# Interface Mutants of a Nanobody against a Lentisphaerota N-Acetyltransferase

The target is an N-acetyltransferase from Lentisphaerota; the sequence shown may be one domain of it.

Target sequence: MKAPKLEDFEFRMERSLNLDEVAALYLEAGWITEPVDKAALGAMLKGSFAVSAAFLNGRLVGMMRAFSDGVSDAYMLDLVVLKEHRKHGIGREILERLAAYLKEKGCDWVLCVGAPGTEAFYARTSGKKMDSFTPMRF

Starting nanobody, the first parent sequence, numbered sequentially like the target: QVQLVESGGGLVQAGGSLRLSCAASGIIFSVFTMAWYRQDPGKQRALVARINEGGDTKYDDSVKGRFTISRDNAKNTVHLQMNSLKPEDTAVYYCNAIPKYGWNGYWGQGTQVTVSS

Backbone model:
Amino acid sequence: MKAPKLEDFEFRMERSLNLDEVAALYLEAGWITEPVDKAALGAMLKGSFAVSAAFLNGRLVGMMRAFSDGVSDAYMLDLVVLKEHRKHGIGREILERLAAYLKEKGCDWVLCVGAPGTEAFYARTSGKKMDSFTPMRF
Amino acid sequence: QVQLVESGGGLVQAGGSLRLSCAASGIIFSVFTMAWYRQDPGKQRALVARINEGGDTKYDDSVKGRFTISRDNAKNTVHLQMNSLKPEDTAVYYCNAIPKYGWNGYWGQGTQVTVSS
């Protein structure tokens, strides 16, 4: 089988995702463990204002979600792509589509906080590092 | 297969020190919050210290200033440096690994710490 190219993937905004496929992403990322609490995972998706997703042959291969009031502010989080499909630009495409969607909805303040070690990835996006700001975790 | 293996427990006189270590395998260590819990006979496990993926720490009030939690992501290890030990620090100490969305974390088998008067 020939390795897929970026054009082989379908990208869309989709909040109604297959929870087993979402769980596979979150398990591979190390963000959840077995046994999977699908009710909690479903609640997380319901609480998201938007979800940007990528599919290959109808199967979920990557996603990112956002919180927002739909008016002014949005926070993007949980960018994840199946390991076997990384290095095809899928993660950047998911992120750029989500950011563009949020800006189209009227949000001016669209941000995320990258995990340690992700600066090189974000440097290749339309995002700008906010060096003069003070991120806080309570 | 996830494994958390504690070491460094033992018997020590009051005022002494111990260094507990926990070696993790089978997880993506850098994205987990790591913690030490203690268990007294007949009681539920209680948090002693935790360190999140970004290095931020939290301590039980009874150990602040005496215990230090640290992590080494290159070696997949978490440590608890226990100084100025008191008899009331006597317990079984457990390593705990908590995922980002953790309702079911992983636990080690525990290591006994005994502090004599």

Structures and binding outcomes in this document are all computed, not measured.

## 1. F32L/Y106S

Predicted binding affinity following F32L/Y106S turns out unchanged. In the parent sequence, F32 in CDR1 packs against target residues G30 and T33, and Y106 in CDR3 also rests on T33. L32 keeps only a slight contact with G30, S106 has no steady partner, and P99 of the binder loses its own contact with T33. The aromatic contacts with this loop therefore seem to contribute little to the prediction. The parent sequence is retained.

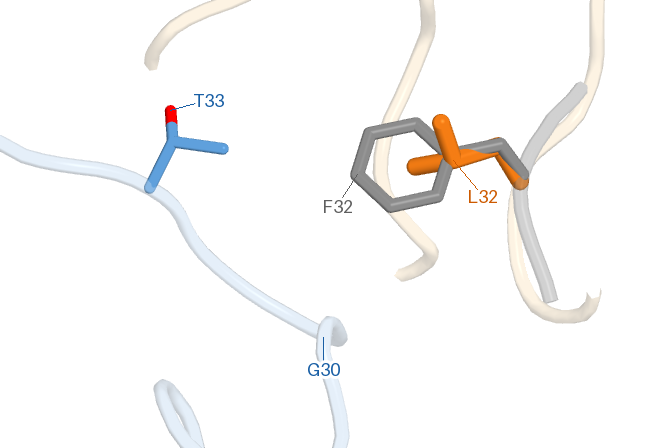
Close-up of F32L, with the old side chain in gray, the new one in orange, and target residues G30 and T33 in blue. The close-ups each come from a single predicted structure, whose polar contacts are dashed; some don't hold up in repeat predictions, and the text doesn't count them.

## 2. Y101F

As for Y101F, the binder ends up with worse predicted binding. Y101 lies in CDR3, where it packs on Y26, W31, I32, M44 and D78 of the target, shares a backbone-to-backbone hydrogen bond with W31, and hydrogen-bonds to R65 and D78. The model does not settle on a pose for F101. Phenylalanine keeps the ring but lacks the hydroxyl, so the likely cost is the polar contact with R65 and D78. The parent sequence stands.

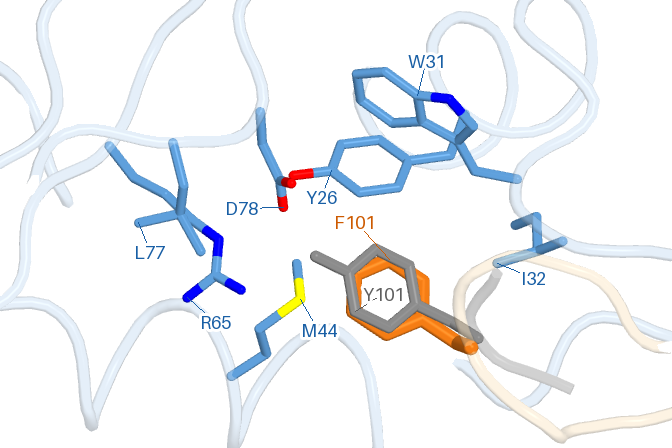
Close-up of Y101F, with target residues Y26, W31, I32, M44, R65, L77 and D78 drawn.

## 3. K100L

The K100L variant, set against the running best, is predicted to be a weaker binder of the target. K100, in CDR3, packs on W31 and forms a salt bridge with D78 in a target loop, while its backbone hydrogen-bonds to that of W31. No reliable placement emerges for L100. Leucine can offer a greasy surface to W31 but no charge to D78, which probably accounts for the loss. The mutation is not carried forward.

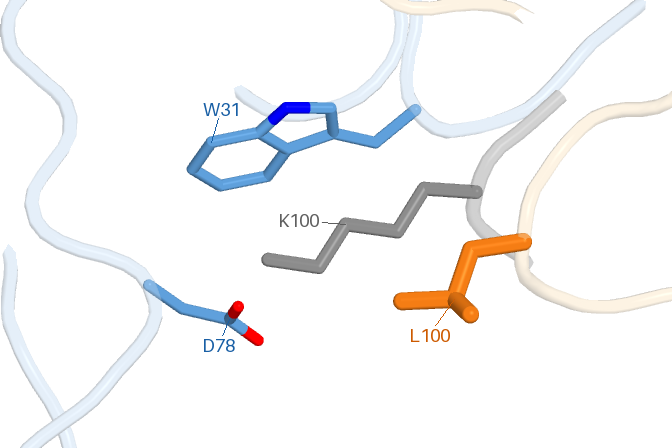
Close-up of K100L, the variant laid onto the earlier design's pose, with target residues W31 and D78 drawn.

## 4. E53F

The modeled complex suggests that E53F, versus the running best, loosens binding to the target. E53 belongs to CDR2 and forms a salt bridge with R137, near the target's C-terminus. The pose of F53 is uncertain. Phenylalanine replaces a negative charge with a neutral ring, so R137 probably loses its partner. The parent sequence remains in place.

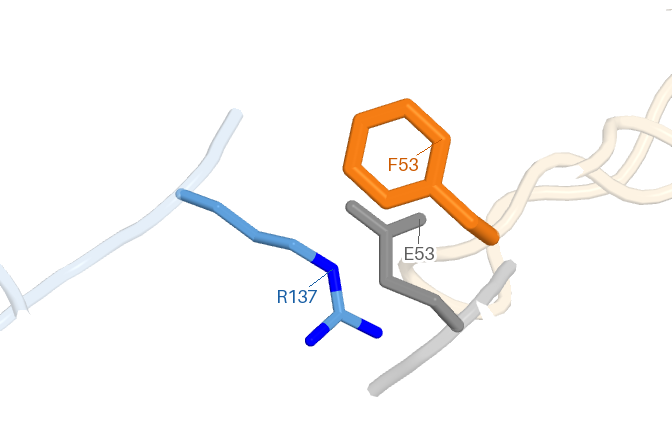
Close-up of E53F, with target residue R137 drawn.

## 5. Y101H

Predicted binding affinity following Y101H turns out lower. The mutation returns to the CDR3 tyrosine that packs among Y26, W31, I32 and M44 and hydrogen-bonds to R65 and D78. H101 cannot be placed with confidence. Histidine is polar, but it is smaller than tyrosine and often uncharged, so it may replace neither the packing nor the polar contacts fully. The parent sequence is unchanged.

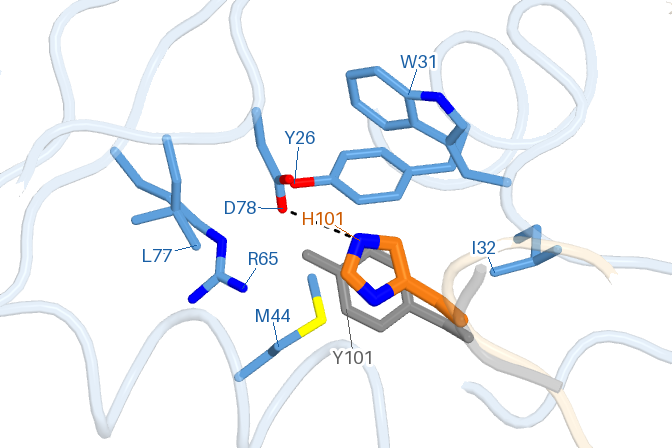
Close-up of Y101H, with target residues Y26, W31, I32, M44, R65, L77 and D78 drawn.

## 6. Y101K/Y106H

As for Y101K/Y106H, the binder ends up with better predicted binding, and this mutant becomes the parent sequence. K101 still packs on Y26, W31 and I32 and keeps the backbone hydrogen bond with W31. It gains a salt bridge with D78, although its positive charge also lies close to that of R65. H106 hydrogen-bonds to T33 of the target, where Y106 only packed.

Other contacts shift as well. K100 gives up its salt bridge with D78, and E53 exchanges its salt bridge with R137 for packing on P116. R50 of the binder comes near R137, a pairing of like charges. The new charge pair with D78 is a plausible source of the gain, but the two mutations arrive together and their shares cannot be separated.

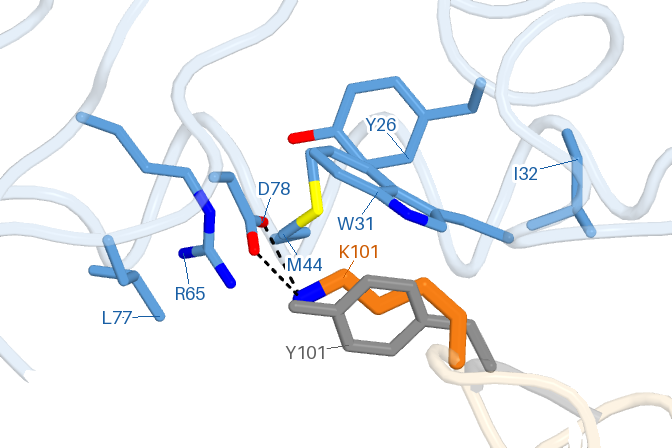
Close-up of Y101K, with target residues Y26, W31, I32, M44, R65, L77 and D78 drawn.

## 7. W103M

The W103M variant, set against the running best, is predicted to be a weaker binder of the target. W103 in CDR3 packs on I32, A40 and L41, the last two on a target helix. M103 makes no steady contact with the target. Methionine is hydrophobic too, but it lacks the broad aromatic surface of tryptophan, which is probably what this nonpolar patch rewards. The mutation is dropped.

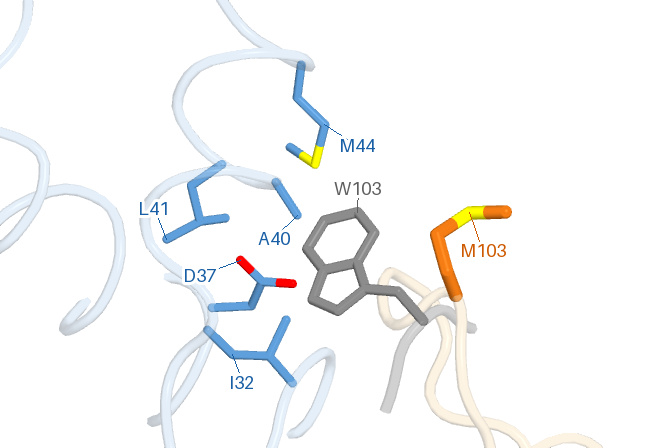
Close-up of W103M, with target residues I32, D37, A40, L41 and M44 drawn.

## 8. I27L/P99Y

The modeled complex suggests that I27L/P99Y, versus the running best, greatly loosens binding to the target. In the parent sequence both positions touch the target only lightly: I27 in CDR1 meets T33, and P99 in CDR3 meets G30, W31 and I32. Neither new side chain has a dependable pose. Such slight contacts do not explain so large a loss. The bulk of tyrosine in place of compact proline may be hard to accommodate, but the pair leaves this unresolved. The parent sequence is kept.

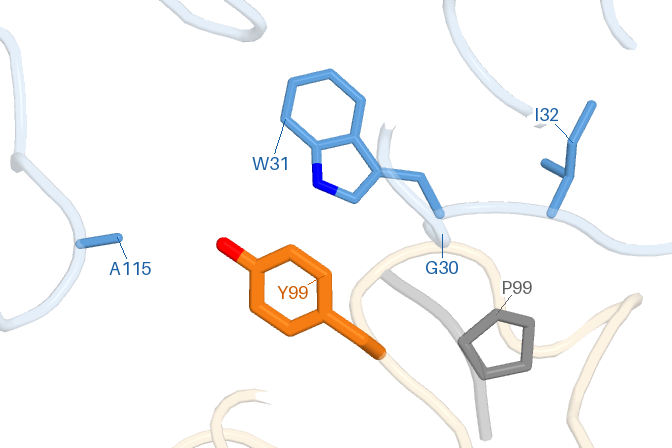
Close-up of P99Y, with target residues G30, W31, I32 and A115 drawn.

## 9. G54K

Predicted binding affinity following G54K turns out much lower. G54, in CDR2, lies lightly against P116 in a target loop. The model gives no trustworthy position for K54. Glycine has no side chain, so a long lysine probably demands room that this close approach does not provide. The parent sequence holds.

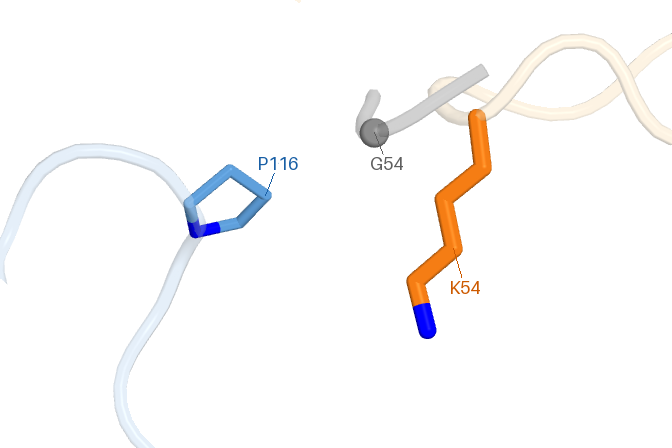
Close-up of G54K, with target residue P116 drawn.

## 10. V31L

As for V31L, the binder ends up with predicted binding about as good as before. V31 in CDR1 packs on G30, and L31 does the same. Nearby, E53 regains its salt bridge with R137 but leaves P116, and R50 no longer crowds R137. Exchanging one aliphatic side chain for another preserves the local contact, which fits the level result. The parent sequence does not change.

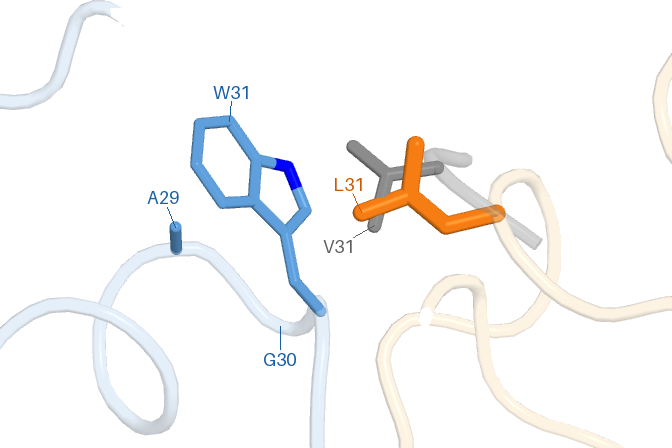
Close-up of V31L, with target residues A29, G30 and W31 drawn.

## 11. E53H

The E53H variant, set against the running best, is predicted to be a much weaker binder of the target. E53 now packs on P116 rather than pairing with R137. H53 has no well-defined pose. As with phenylalanine at this position, the mutation removes a negative charge from the neighborhood of R137, a likely reason for the loss. The parent sequence keeps its glutamate.

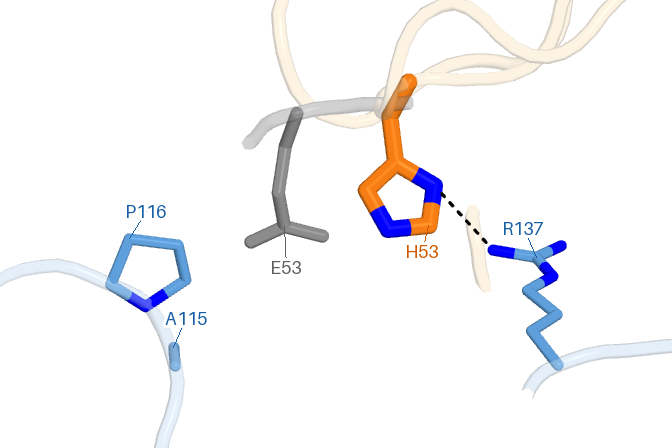
Close-up of E53H, with target residues A115, P116 and R137 drawn.

## 12. K101M

The modeled complex suggests that K101M, versus the running best, greatly loosens binding to the target. K101 packs on Y26, W31 and I32 and forms a salt bridge with D78. M101 is not placed confidently. Methionine is also long and flexible but carries no charge, so the lost partner for D78 is the likeliest explanation. Lysine stays in the parent sequence.

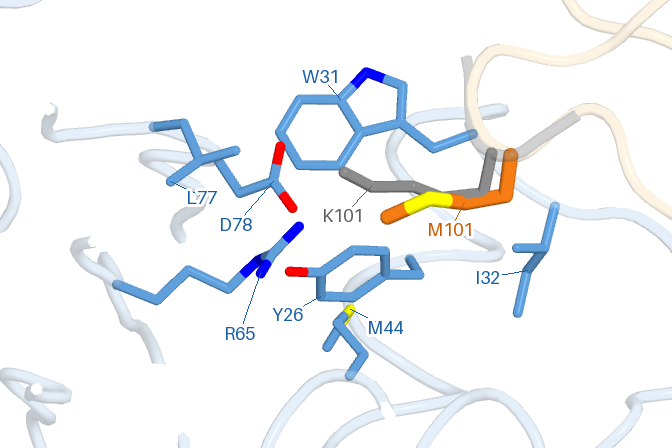
Close-up of K101M, with target residues Y26, W31, I32, M44, R65, L77 and D78 drawn.

## 13. V31S/N104G

Predicted binding affinity following V31S/N104G turns out lower. S31 still packs on G30 and adds a hydrogen bond to the backbone of A29. In CDR3, N104 lightly touches T33, P35 and D37 of the target, whereas G104 retains only a faint contact with T33. E53 also loses P116. Glycine's missing side chain may contribute, but the two mutations cannot be told apart. Neither is adopted.

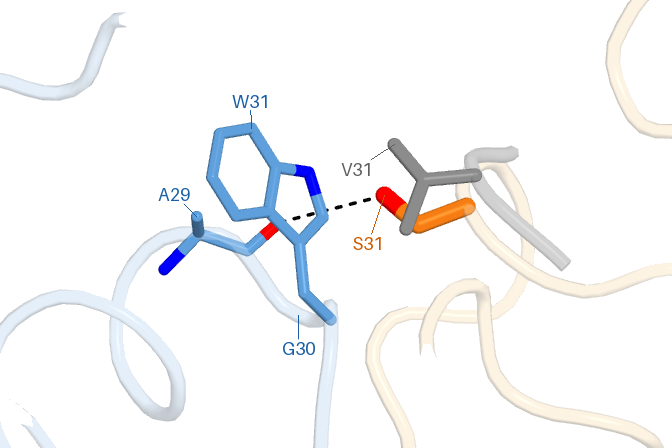
Close-up of V31S, with target residues A29, G30 and W31 drawn.

## 14. T33E/K100N

As for T33E/K100N, the binder ends up with much worse predicted binding. The binder's own T33, in CDR1, barely meets R137 of the target, and K100 packs on W31. Neither E33 nor N100 has a confident pose. Asparagine is shorter than lysine and uncharged, which may weaken the contact with W31, but the pairing hides each mutation's share. The parent sequence is retained.

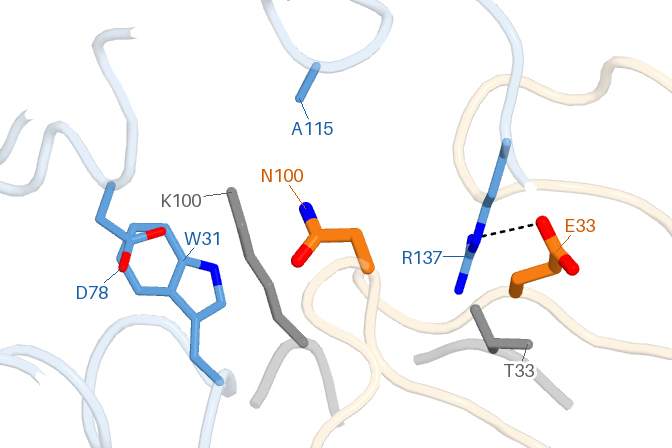
Close-up of K100N and T33E, with target residues W31, D78, A115 and R137 drawn.

## 15. N52D

The N52D variant, set against the running best, is predicted to be a far stronger binder of the target, and it becomes the parent sequence. N52 in CDR2 only grazes R137, while D52 forms a salt bridge with it. The two side chains are similar in size, so the added negative charge opposite R137 is the probable source of the gain.

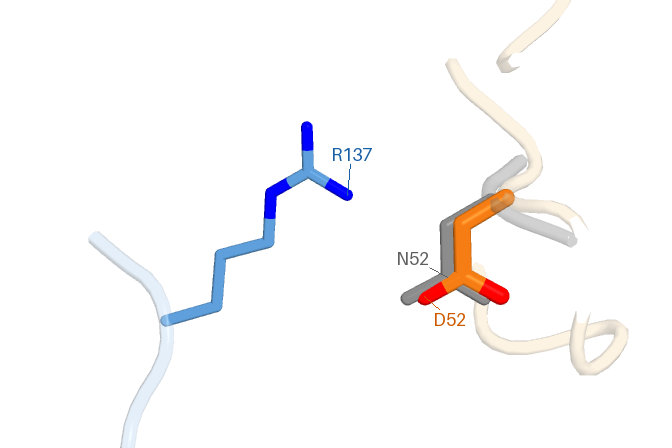
Close-up of N52D, with target residue R137 drawn.

## 16. N104Q

The modeled complex suggests that N104Q, versus the running best, tightens binding to the target, and the mutation joins the parent sequence. N104 only brushes T33, P35 and D37. The side chain of Q104 hydrogen-bonds to the backbone of T33 and P35, and P99 now packs on W31. Glutamine has the same amide group on a longer side chain, and that extra reach probably helps.

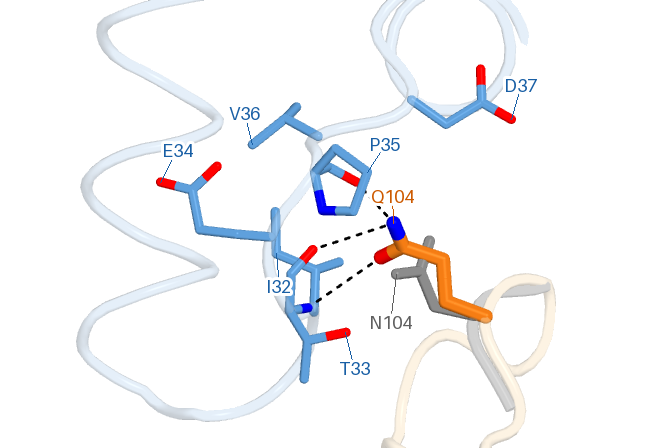
Close-up of N104Q, with target residues I32, T33, E34, P35, V36 and D37 drawn.

## 17. P99I/K101Y

Predicted binding affinity following P99I/K101Y turns out much lower. P99 packs on W31, while K101 packs on Y26, W31, I32 and M44 and pairs with D78. The model settles on no pose for I99 or Y101. Tyrosine cannot supply lysine's positive charge to D78, a likely part of the loss, though the change at P99 may also matter. The parent sequence stays as it is.

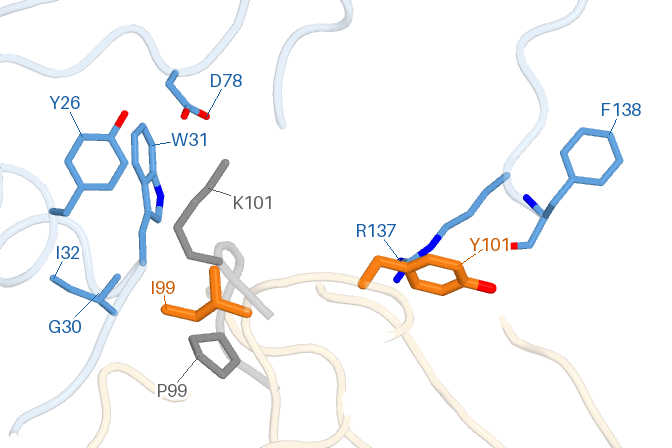
Close-up of K101Y and P99I, the variant laid onto the earlier design's pose, with target residues Y26, G30, W31, I32, D78, R137 and F138 drawn.

## 18. G54T

As for G54T, the binder ends up with much worse predicted binding. T54 packs on P116, which G54 barely reaches, and E53 recovers its salt bridge with R137 while leaving P116. R50 also moves out of R137's vicinity. These contacts do not explain the loss; a side chain of any size may simply fit poorly here. The parent sequence keeps its glycine.

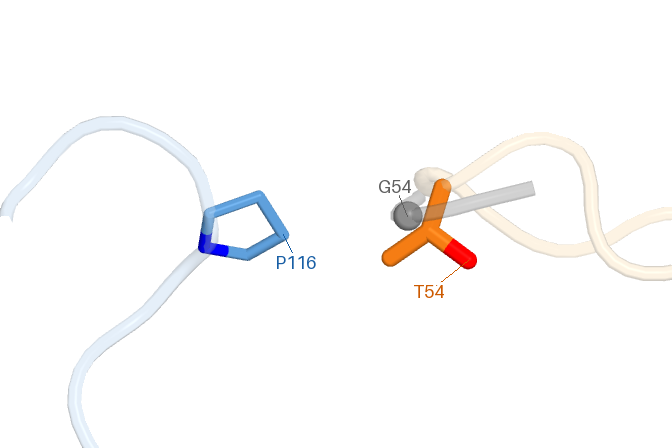
Close-up of G54T, with target residue P116 drawn.

## The final design

The best design is the N104Q mutant, which carries N52D, Y101K, N104Q and Y106H relative to the start. It is predicted to bind far better than the starting nanobody.

Final nanobody sequence: QVQLVESGGGLVQAGGSLRLSCAASGIIFSVFTMAWYRQDPGKQRALVARIDEGGDTKYDDSVKGRFTISRDNAKNTVHLQMNSLKPEDTAVYYCNAIPKKGWQGHWGQGTQVTVSS

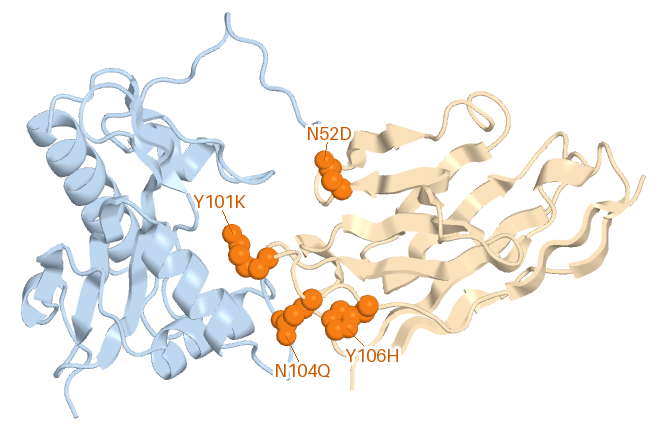
The whole final complex, with the target in pale blue, the binder in pale orange, and side chains that differ from the start as orange spheres.

## What this target wants from a binder

The predictions favor charges placed opposite the target's own. Near R137 they favor acids in CDR2: aspartate at 52 brings a large gain by itself, and replacing E53 with phenylalanine or histidine is costly. Near D78 they favor lysine at 101. Its arrival coincides with Y106H, so that gain is shared, but losing the lysine to methionine alone is very costly. Lysine is also preferred at 100, where leucine does worse; asparagine was tried only alongside T33E.

Around these charges, the modeled interface needs a broad aromatic side chain at 103, set against I32 and the helix residues A40, L41 and M44. At 104 it favors glutamine, long enough to hydrogen-bond to the backbone of T33 and P35.

Position 54 is best left as glycine, since both lysine and threonine bring large predicted losses. Proline at 99 also looks worth keeping, though each replacement came with another mutation. Position 31 accepts leucine as readily as valine, while the case against serine is unresolved. The contacts of F32 and Y106 with the T33 loop appear dispensable in the starting design, where losing both changes little; histidine at 106 belongs to the best design, but its own contribution remains unknown.